Researcher: The target is a bacterial arsenate reductase: MVTVYEKRTCTTCRQLSALLAERGVDAERVEYHVEGLREDELRELLRKAGLRPSQALRMREDGAGELAAAGDEEAIVAAMVARPELLQRPIVVNGDRAVLARPVERVLEIL

The starting nanobody, numbered sequentially along its chain, is: QVQLQESGGGLVQAGGSLRLSCAASGNPLLFYYMGWYRQAPGKEREFVAAIYDDGITIYADSVKGRFTISRDNAKNTVYLQMNSLKPEDTAVYYCASYQEEYWGQGTQVTVSS

A model of the two together, with the target as the first chain:
Amino acid sequence: MVTVYEKRTCTTCRQLSALLAERGVDAERVEYHVEGLREDELRELLRKAGLRPSQALRMREDGAGELAAAGDEEAIVAAMVARPELLQRPIVVNGDRAVLARPVERVLEIL
Amino acid sequence: QVQLQESGGGLVQAGGSLRLSCAASGNPLLFYYMGWYRQAPGKEREFVAAIYDDGITIYADSVKGRFTISRDNAKNTVYLQMNSLKPEDTAVYYCASYQEEYWGQGTQVTVSS
Repeated sequence: MVTVYEKRTCTTCRQLSALLAERGVDAERVEYHVEGLREDELRELLRKAGLRPSQALRMREDGAGELAAAGDEEAIVAAMVARPELLQRPIVVNGDRAVLARPVERVLEIL
Repeated sequence: QVQLQESGGGLVQAGGSLRLSCAASGNPLLFYYMGWYRQAPGKEREFVAAIYDDGITIYADSVKGRFTISRDNAKNTVYLQMNSLKPEDTAVYYCASYQEEYWGQGTQVTVSS
């Protein structure tokens, strides 16, 4: 069973759900934009995925471009905790491994 | 505004090679995760390959061992080297920014028997 950090209205998240269902993979789903993110949880996600905070920004969100250009990764972490929608999705966790599933086929590396 | 411009498509005989290029312009922070998909007439869009800005790559099973994706971060350009081409590789090939779901206009690749 994997854990998927997602937003259910996101097209990529729905495509990932279809891929996981096709492969018979059970998923626990976390609607992080509603439930929020603790800082320790966010740091662990990024560590497992091998991502700097700037690499995980959702650039379509207001202010994300400015955050990335400032080059302060700690400020980006703080911003994501305050506005969880700044975190790009979906992120899939399987034990000590994680990926940002863009494209969704990347999830196959950690199944 | 993001712009993705593909080039390098064309007609090639089976067994031949082509190299596709994709020049990306706009905010470079939108191009961490780049790649290619393809679509043949009457078929669904098919994932081909992706490359991250640190050089990690993934490939569809149908192209593994024949296609190689690479990037030149200084030129903000992604390449797809296609070797041992088969008629079933015939499609419009689209360059993509997977991070924010931007796509180019496509370049036609036609592989004749």

Modeller: All structures and binding effects here are computed, and would need experiments to confirm them.

Researcher: The first mutant changes the binder's tyrosine 32 to glutamine, isoleucine 58 to lysine and tyrosine 98 to glutamate. On the target, these touch Gln55, Arg106 with Glu109, and Arg102 with Pro103, respectively. What happens to the interaction?

Modeller: It is predicted to loosen greatly, with no reliable pose. Lost packing may be responsible, but the mutations cannot be judged separately. The starting design remains our template.

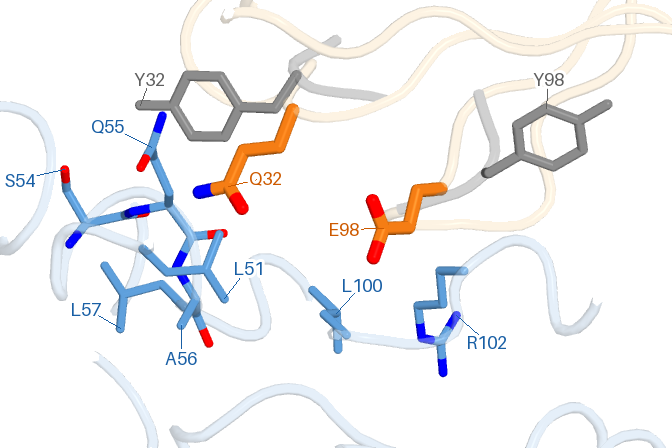
Tyrosine 98 to glutamate and tyrosine 32 to glutamine are overlaid on the template pose near target Gln55 and Arg102, with old side chains gray, new ones orange and target residues blue. These views use one predicted model apiece and draw its polar contacts as dashes; some don't hold up in repeat predictions, and the text doesn't count them.

Researcher: Binder Tyr52 hydrogen-bonds to the target backbone at Leu100 and Arg102, and both bonds to and rests against Arg106. After tyrosine 52 to asparagine, is binding more or less avid?

Modeller: Less avid, the prediction suggests. The pose is uncertain, but asparagine is probably too short to keep those contacts.

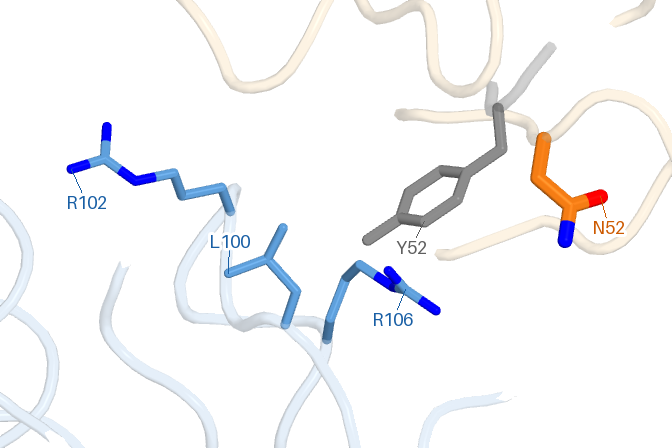
Tyrosine 52 to asparagine is shown with target Leu100, Arg102 and Arg106.

Researcher: Binder Tyr33 hydrogen-bonds to the target's Gln55 backbone and lies against its Leu100. Is tyrosine 33 to aspartate deleterious?

Modeller: Yes, severely so in the model, which finds no dependable pose. In this template, aspartate presumably cannot replace the ring's reach and packing.

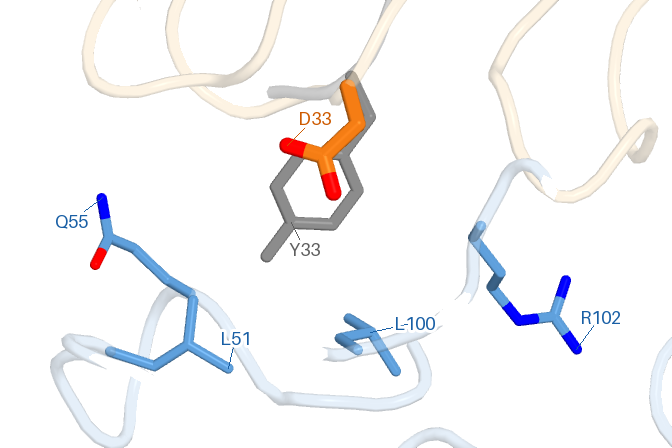
Tyrosine 33 to aspartate is overlaid near target Gln55 and Leu100.

Researcher: Suppose tyrosine 33 to aspartate comes with glutamate 101 to aspartate. That glutamate hydrogen-bonds to target Thr12 and forms a salt bridge with Arg102. Should this mutant keep, gain or lose binding?

Modeller: It is expected to lose a great deal, and its placement is unresolved. The mutation at 33 already does that alone, so the effect at 101 is unclear.

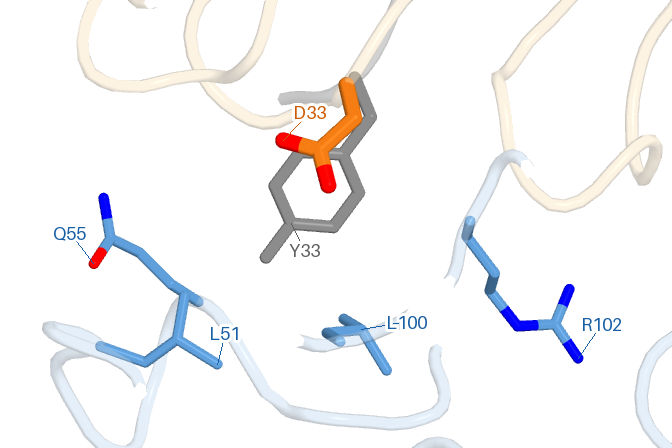
The double mutant's tyrosine 33 to aspartate is overlaid near target Gln55 and Leu100.

Researcher: Take tyrosine 52 to asparagine, tyrosine 98 to phenylalanine and glutamine 99 to leucine. Both tyrosines contact the target around Arg102, and the glutamine's backbone bonds to target Gln88 and Arg102. What does this do to the interaction?

Modeller: It tightens the modelled interaction, and this mutant becomes the template. Binder Phe98 keeps the packing and Leu99 the backbone bonds, while Asn52 makes no lasting contact. Binder Tyr32 shifts its packing from target Gln55 to Leu51, and binder Tyr33 from target Leu100 to Pro103 and Arg106. Since Asn52 alone hurts, one or both companions apparently compensate.

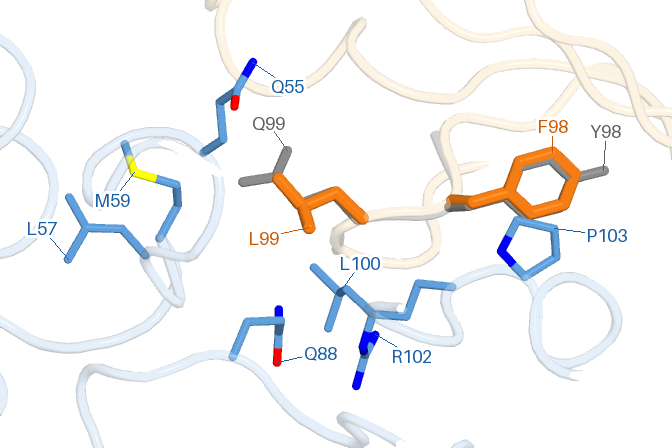
Glutamine 99 to leucine and tyrosine 98 to phenylalanine are shown with target Gln88, Arg102 and Pro103.

Researcher: Binder Tyr32 now touches target Leu51, and binder Ile58 target Arg106. After tyrosine 32 to phenylalanine and isoleucine 58 to glutamate, is binding more or less avid?

Modeller: Far less avid, by prediction, with no trustworthy pose. The glutamate might be repelled by target Glu105 and Glu109, though neither mutation is isolated.

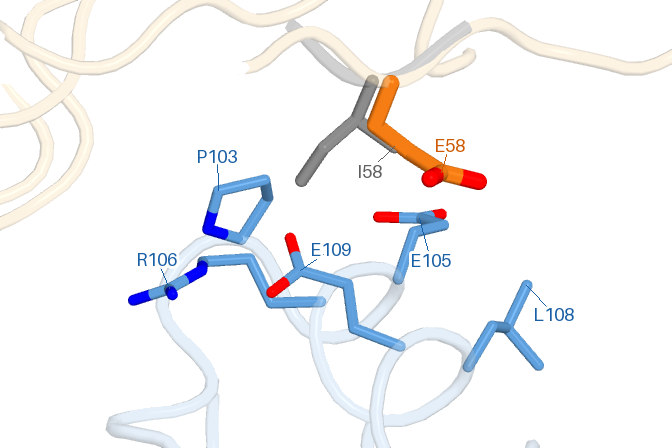
Isoleucine 58 to glutamate is shown with target Glu105, Arg106 and Glu109.

Researcher: Binder Tyr33 now lies against target Pro103 and Arg106, hydrogen-bonding to the latter, while binder Ile56 has no stable contact. Is tyrosine 33 to aspartate with isoleucine 56 to serine deleterious?

Modeller: No, the pair is computed to be highly advantageous and joins the template. Binder Asp33 forms a salt bridge with target Arg106. The serine bonds to that arginine through backbone and side chain, and also to target Glu109. Binder Asn52 and Leu99 gain packing on target Arg106 and Gln88, respectively, while the bond to target Thr12 disappears. Aspartate 33 seemingly pays off only when its neighbours help it engage the arginine.

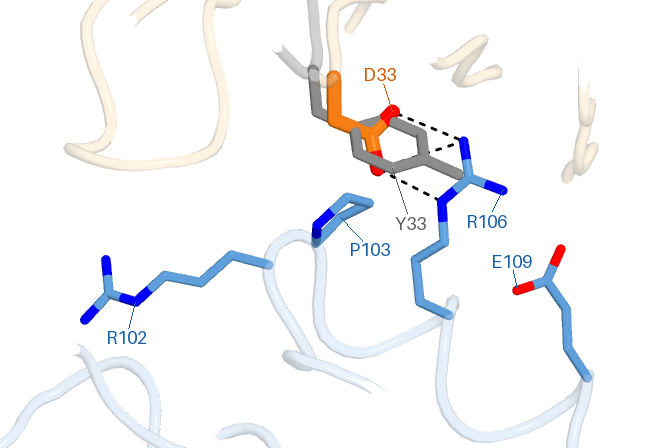
Tyrosine 33 to aspartate is shown with target Pro103, Arg106 and Glu109.

Researcher: Should aspartate 33 to arginine, replacing that salt bridge partner of target Arg106, keep, gain or lose binding?

Modeller: A large loss is expected. Binder Arg33 bonds to the target backbone at Leu100 and Arg102, but presses a like charge against Arg106, which loses its contacts with binder Asn52 and Ser56. Repulsion probably outweighs the new bonds.

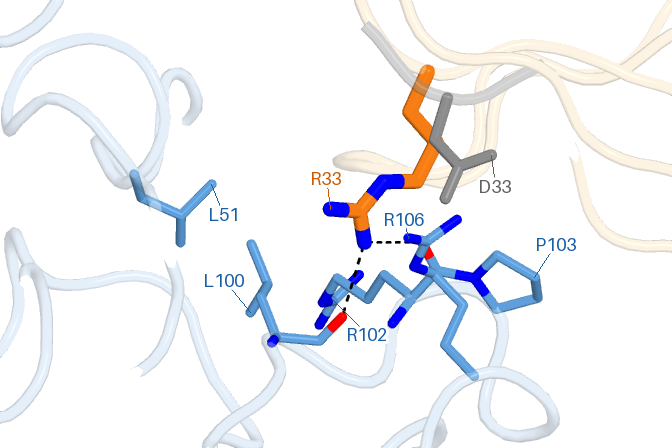
Aspartate 33 to arginine is shown with target Leu100, Arg102 and Arg106.

Researcher: Binder Tyr102 only grazes target Arg60. Say what tyrosine 102 to glutamine does to the interaction.

Modeller: Nothing notable; the predicted interaction holds. Glutamine's contact is just as marginal, suggesting this position contributes little. The template keeps tyrosine.

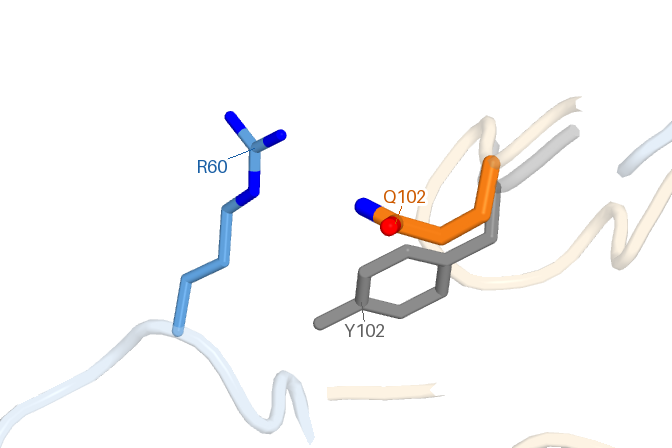
Tyrosine 102 to glutamine is shown with target Arg60.

Researcher: Consider asparagine 52 to tyrosine, phenylalanine 98 to leucine and glutamate 101 to aspartate. On the target, the asparagine touches Arg106, the phenylalanine covers Arg102 and Pro103, and the glutamate merely brushes Thr12, Arg60 and Arg102. Is binding more or less avid?

Modeller: Much less avid in the model, and no pose is convincing. Losing the ring at 98 or crowding target Arg106 could each contribute.

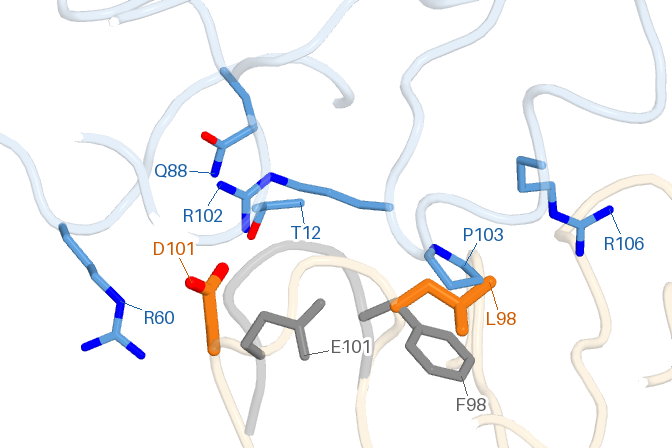
Glutamate 101 to aspartate and phenylalanine 98 to leucine are overlaid near target Thr12, Arg102 and Pro103.

Researcher: Binder Thr57 scarcely reaches target Arg106. Is threonine 57 to aspartate deleterious?

Modeller: Yes, it is predicted to be strongly deleterious, leaving the pose undetermined. The threonine's faint contact does not explain this.

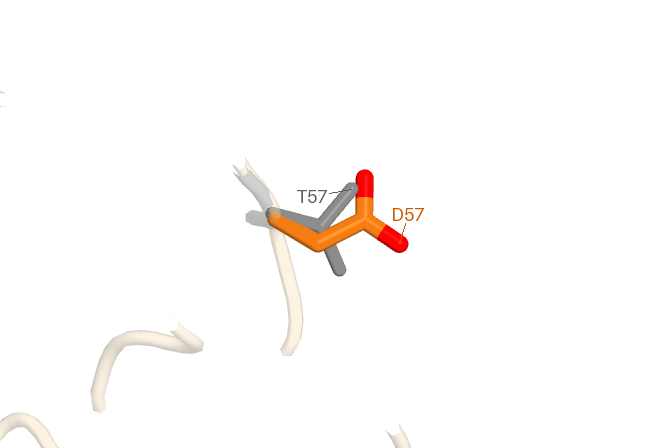
Threonine 57 to aspartate is overlaid on the template pose, with no target residue close enough to draw.

Researcher: Now take tyrosine 32 to isoleucine, isoleucine 51 to tryptophan and glutamate 100 to lysine. The tyrosine touches target Leu51, and the isoleucine skims Arg106. The glutamate nestles against target Met59 and Arg60, hydrogen-bonds to both and to Gln88, and forms a salt bridge with Arg60. Is binding kept, gained or lost?

Modeller: A heavy loss is expected, without a credible pose. Lysine facing target Arg60 is a plausible cause, although the other mutations may share the blame.

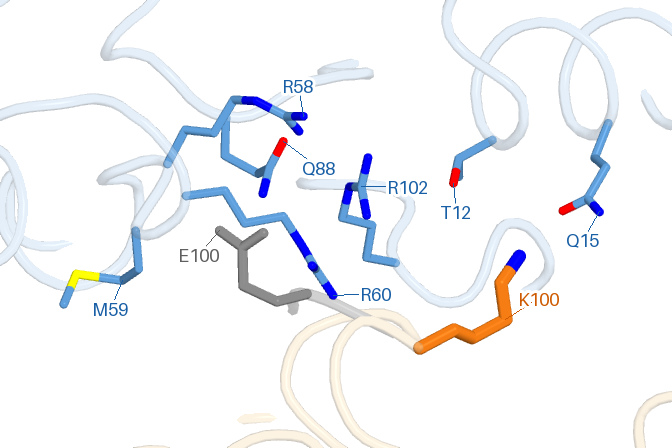
Glutamate 100 to lysine is overlaid near target Met59, Arg60 and Gln88.

Researcher: Binder Asp33 still pairs with target Arg106. What does reverting aspartate 33 to tyrosine do?

Modeller: It loosens the computed interaction greatly. Tyrosine touches and hydrogen-bonds to target Arg106, and binder Glu101 regains its salt bridge to target Arg102, but binder Asn52 and Ser56 lose their hold on Arg106. This suggests that the aspartate organizes those contacts in this template.

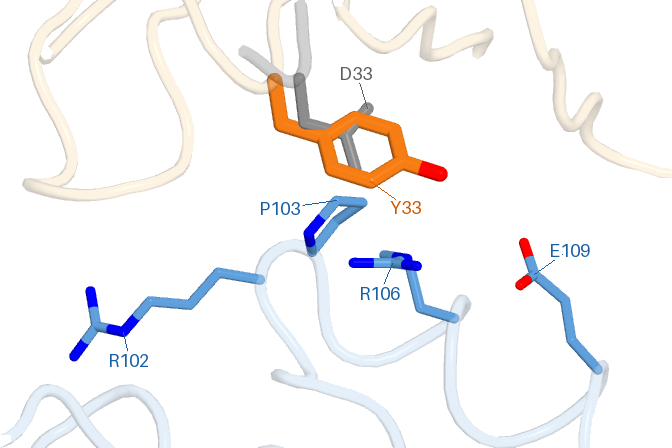
Aspartate 33 to tyrosine is shown with target Arg102 and Arg106.

Researcher: Binder Phe98 rests on target Arg102 and Pro103. After phenylalanine 98 to tyrosine, is binding more or less avid?

Modeller: Far less avid, the model suggests, with no settled pose. The added hydroxyl may be hard to accommodate here, although the starting design docks with it.

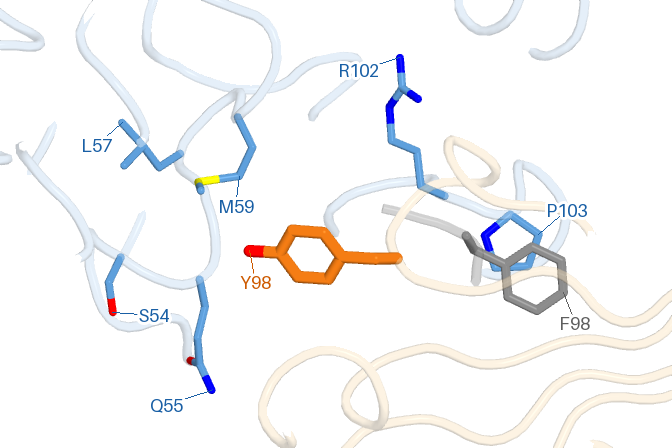
Phenylalanine 98 to tyrosine is overlaid near target Leu57, Arg102 and Pro103.

Researcher: Is aspartate 33 to leucine with isoleucine 58 to valine deleterious? The aspartate pairs with target Arg106, and the isoleucine lies against target Glu105, Arg106 and Glu109.

Modeller: Yes, predicted binding falls sharply, and no clear pose emerges. Leucine cannot form the salt bridge, and valine may pack less well, but their shares are unknown.

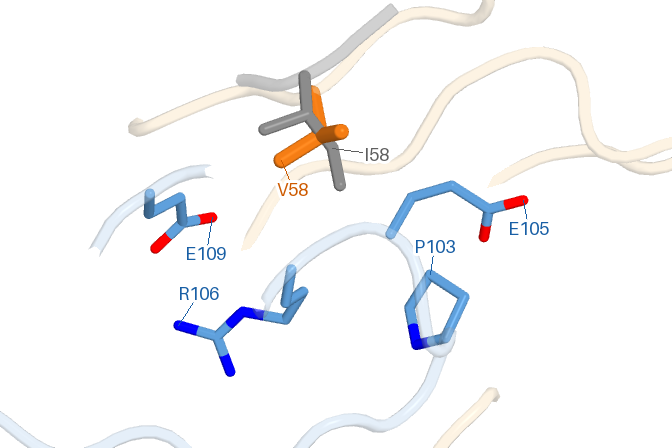
Isoleucine 58 to valine is shown with target Glu105, Arg106 and Glu109.

Researcher: Binder Ser56 bonds to target Arg106 and Glu109 through its side chain, and to Arg106 through its backbone. Should serine 56 to lysine keep, gain or lose binding?

Modeller: It is expected to gain binding, and becomes the template. Lysine retains only the backbone bond, so the contacts do not explain the gain. Attraction to target Glu109 is possible, but no salt bridge appears.

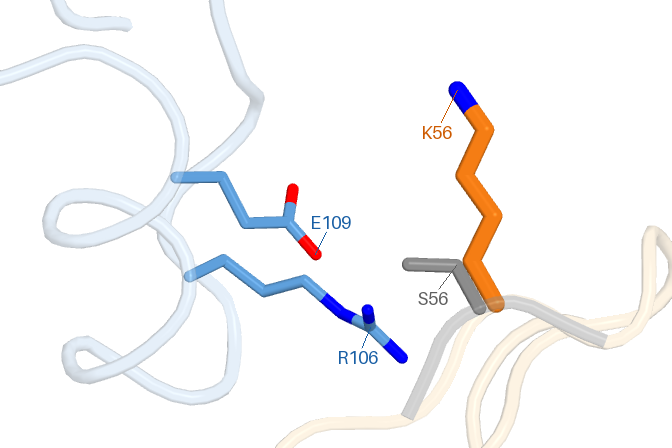
Serine 56 to lysine is shown with target Arg106 and Glu109.

Researcher: Which design is best overall?

Modeller: The one carrying Asp33, Asn52, Lys56, Phe98 and Leu99 has a confidently modelled interface and far better predicted binding than the start: QVQLQESGGGLVQAGGSLRLSCAASGNPLLFYDMGWYRQAPGKEREFVAAINDDGKTIYADSVKGRFTISRDNAKNTVYLQMNSLKPEDTAVYYCASFLEEYWGQGTQVTVSS

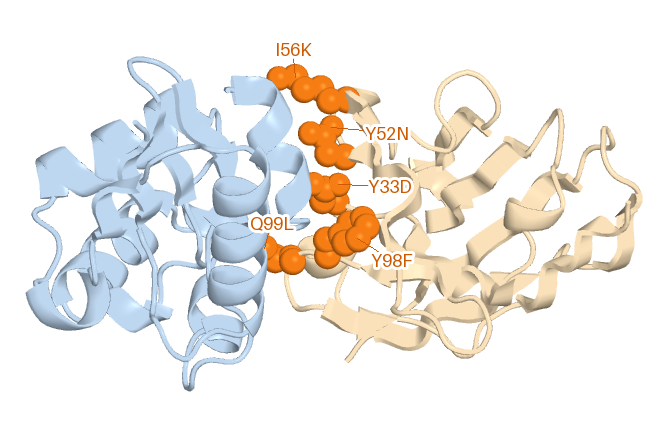
The final complex shows the target in pale blue and the binder in pale orange, with side chains that differ from the start as orange spheres.

Researcher: What does this target want from a binder?

Modeller: The predictions favor two well-placed acids: binder Glu100 against target Arg60, and binder Asp33 against target Arg106, the latter only alongside the other mutations. They favor phenylalanine at binder 98, over target Arg102 and Pro103. Binder positions 56 and 99 supply backbone hydrogen bonds, with lysine preferred to serine at 56, and Leu99 also touching target Gln88.

Hydrophobic side chains complete the interface. Binder Leu29 and Leu30 cover target Met59, binder Tyr32 meets target Leu51 and Gln55, binder Phe47 and Ala50 cover target Pro103, and binder Ile58 meets target Glu105 and Arg106.

In this setting, the predictions disfavor arginine or tyrosine at 33, tyrosine at 98 and aspartate at 57. Charges at 58 and lysine at 100 also look risky, though that evidence comes only from combined mutations.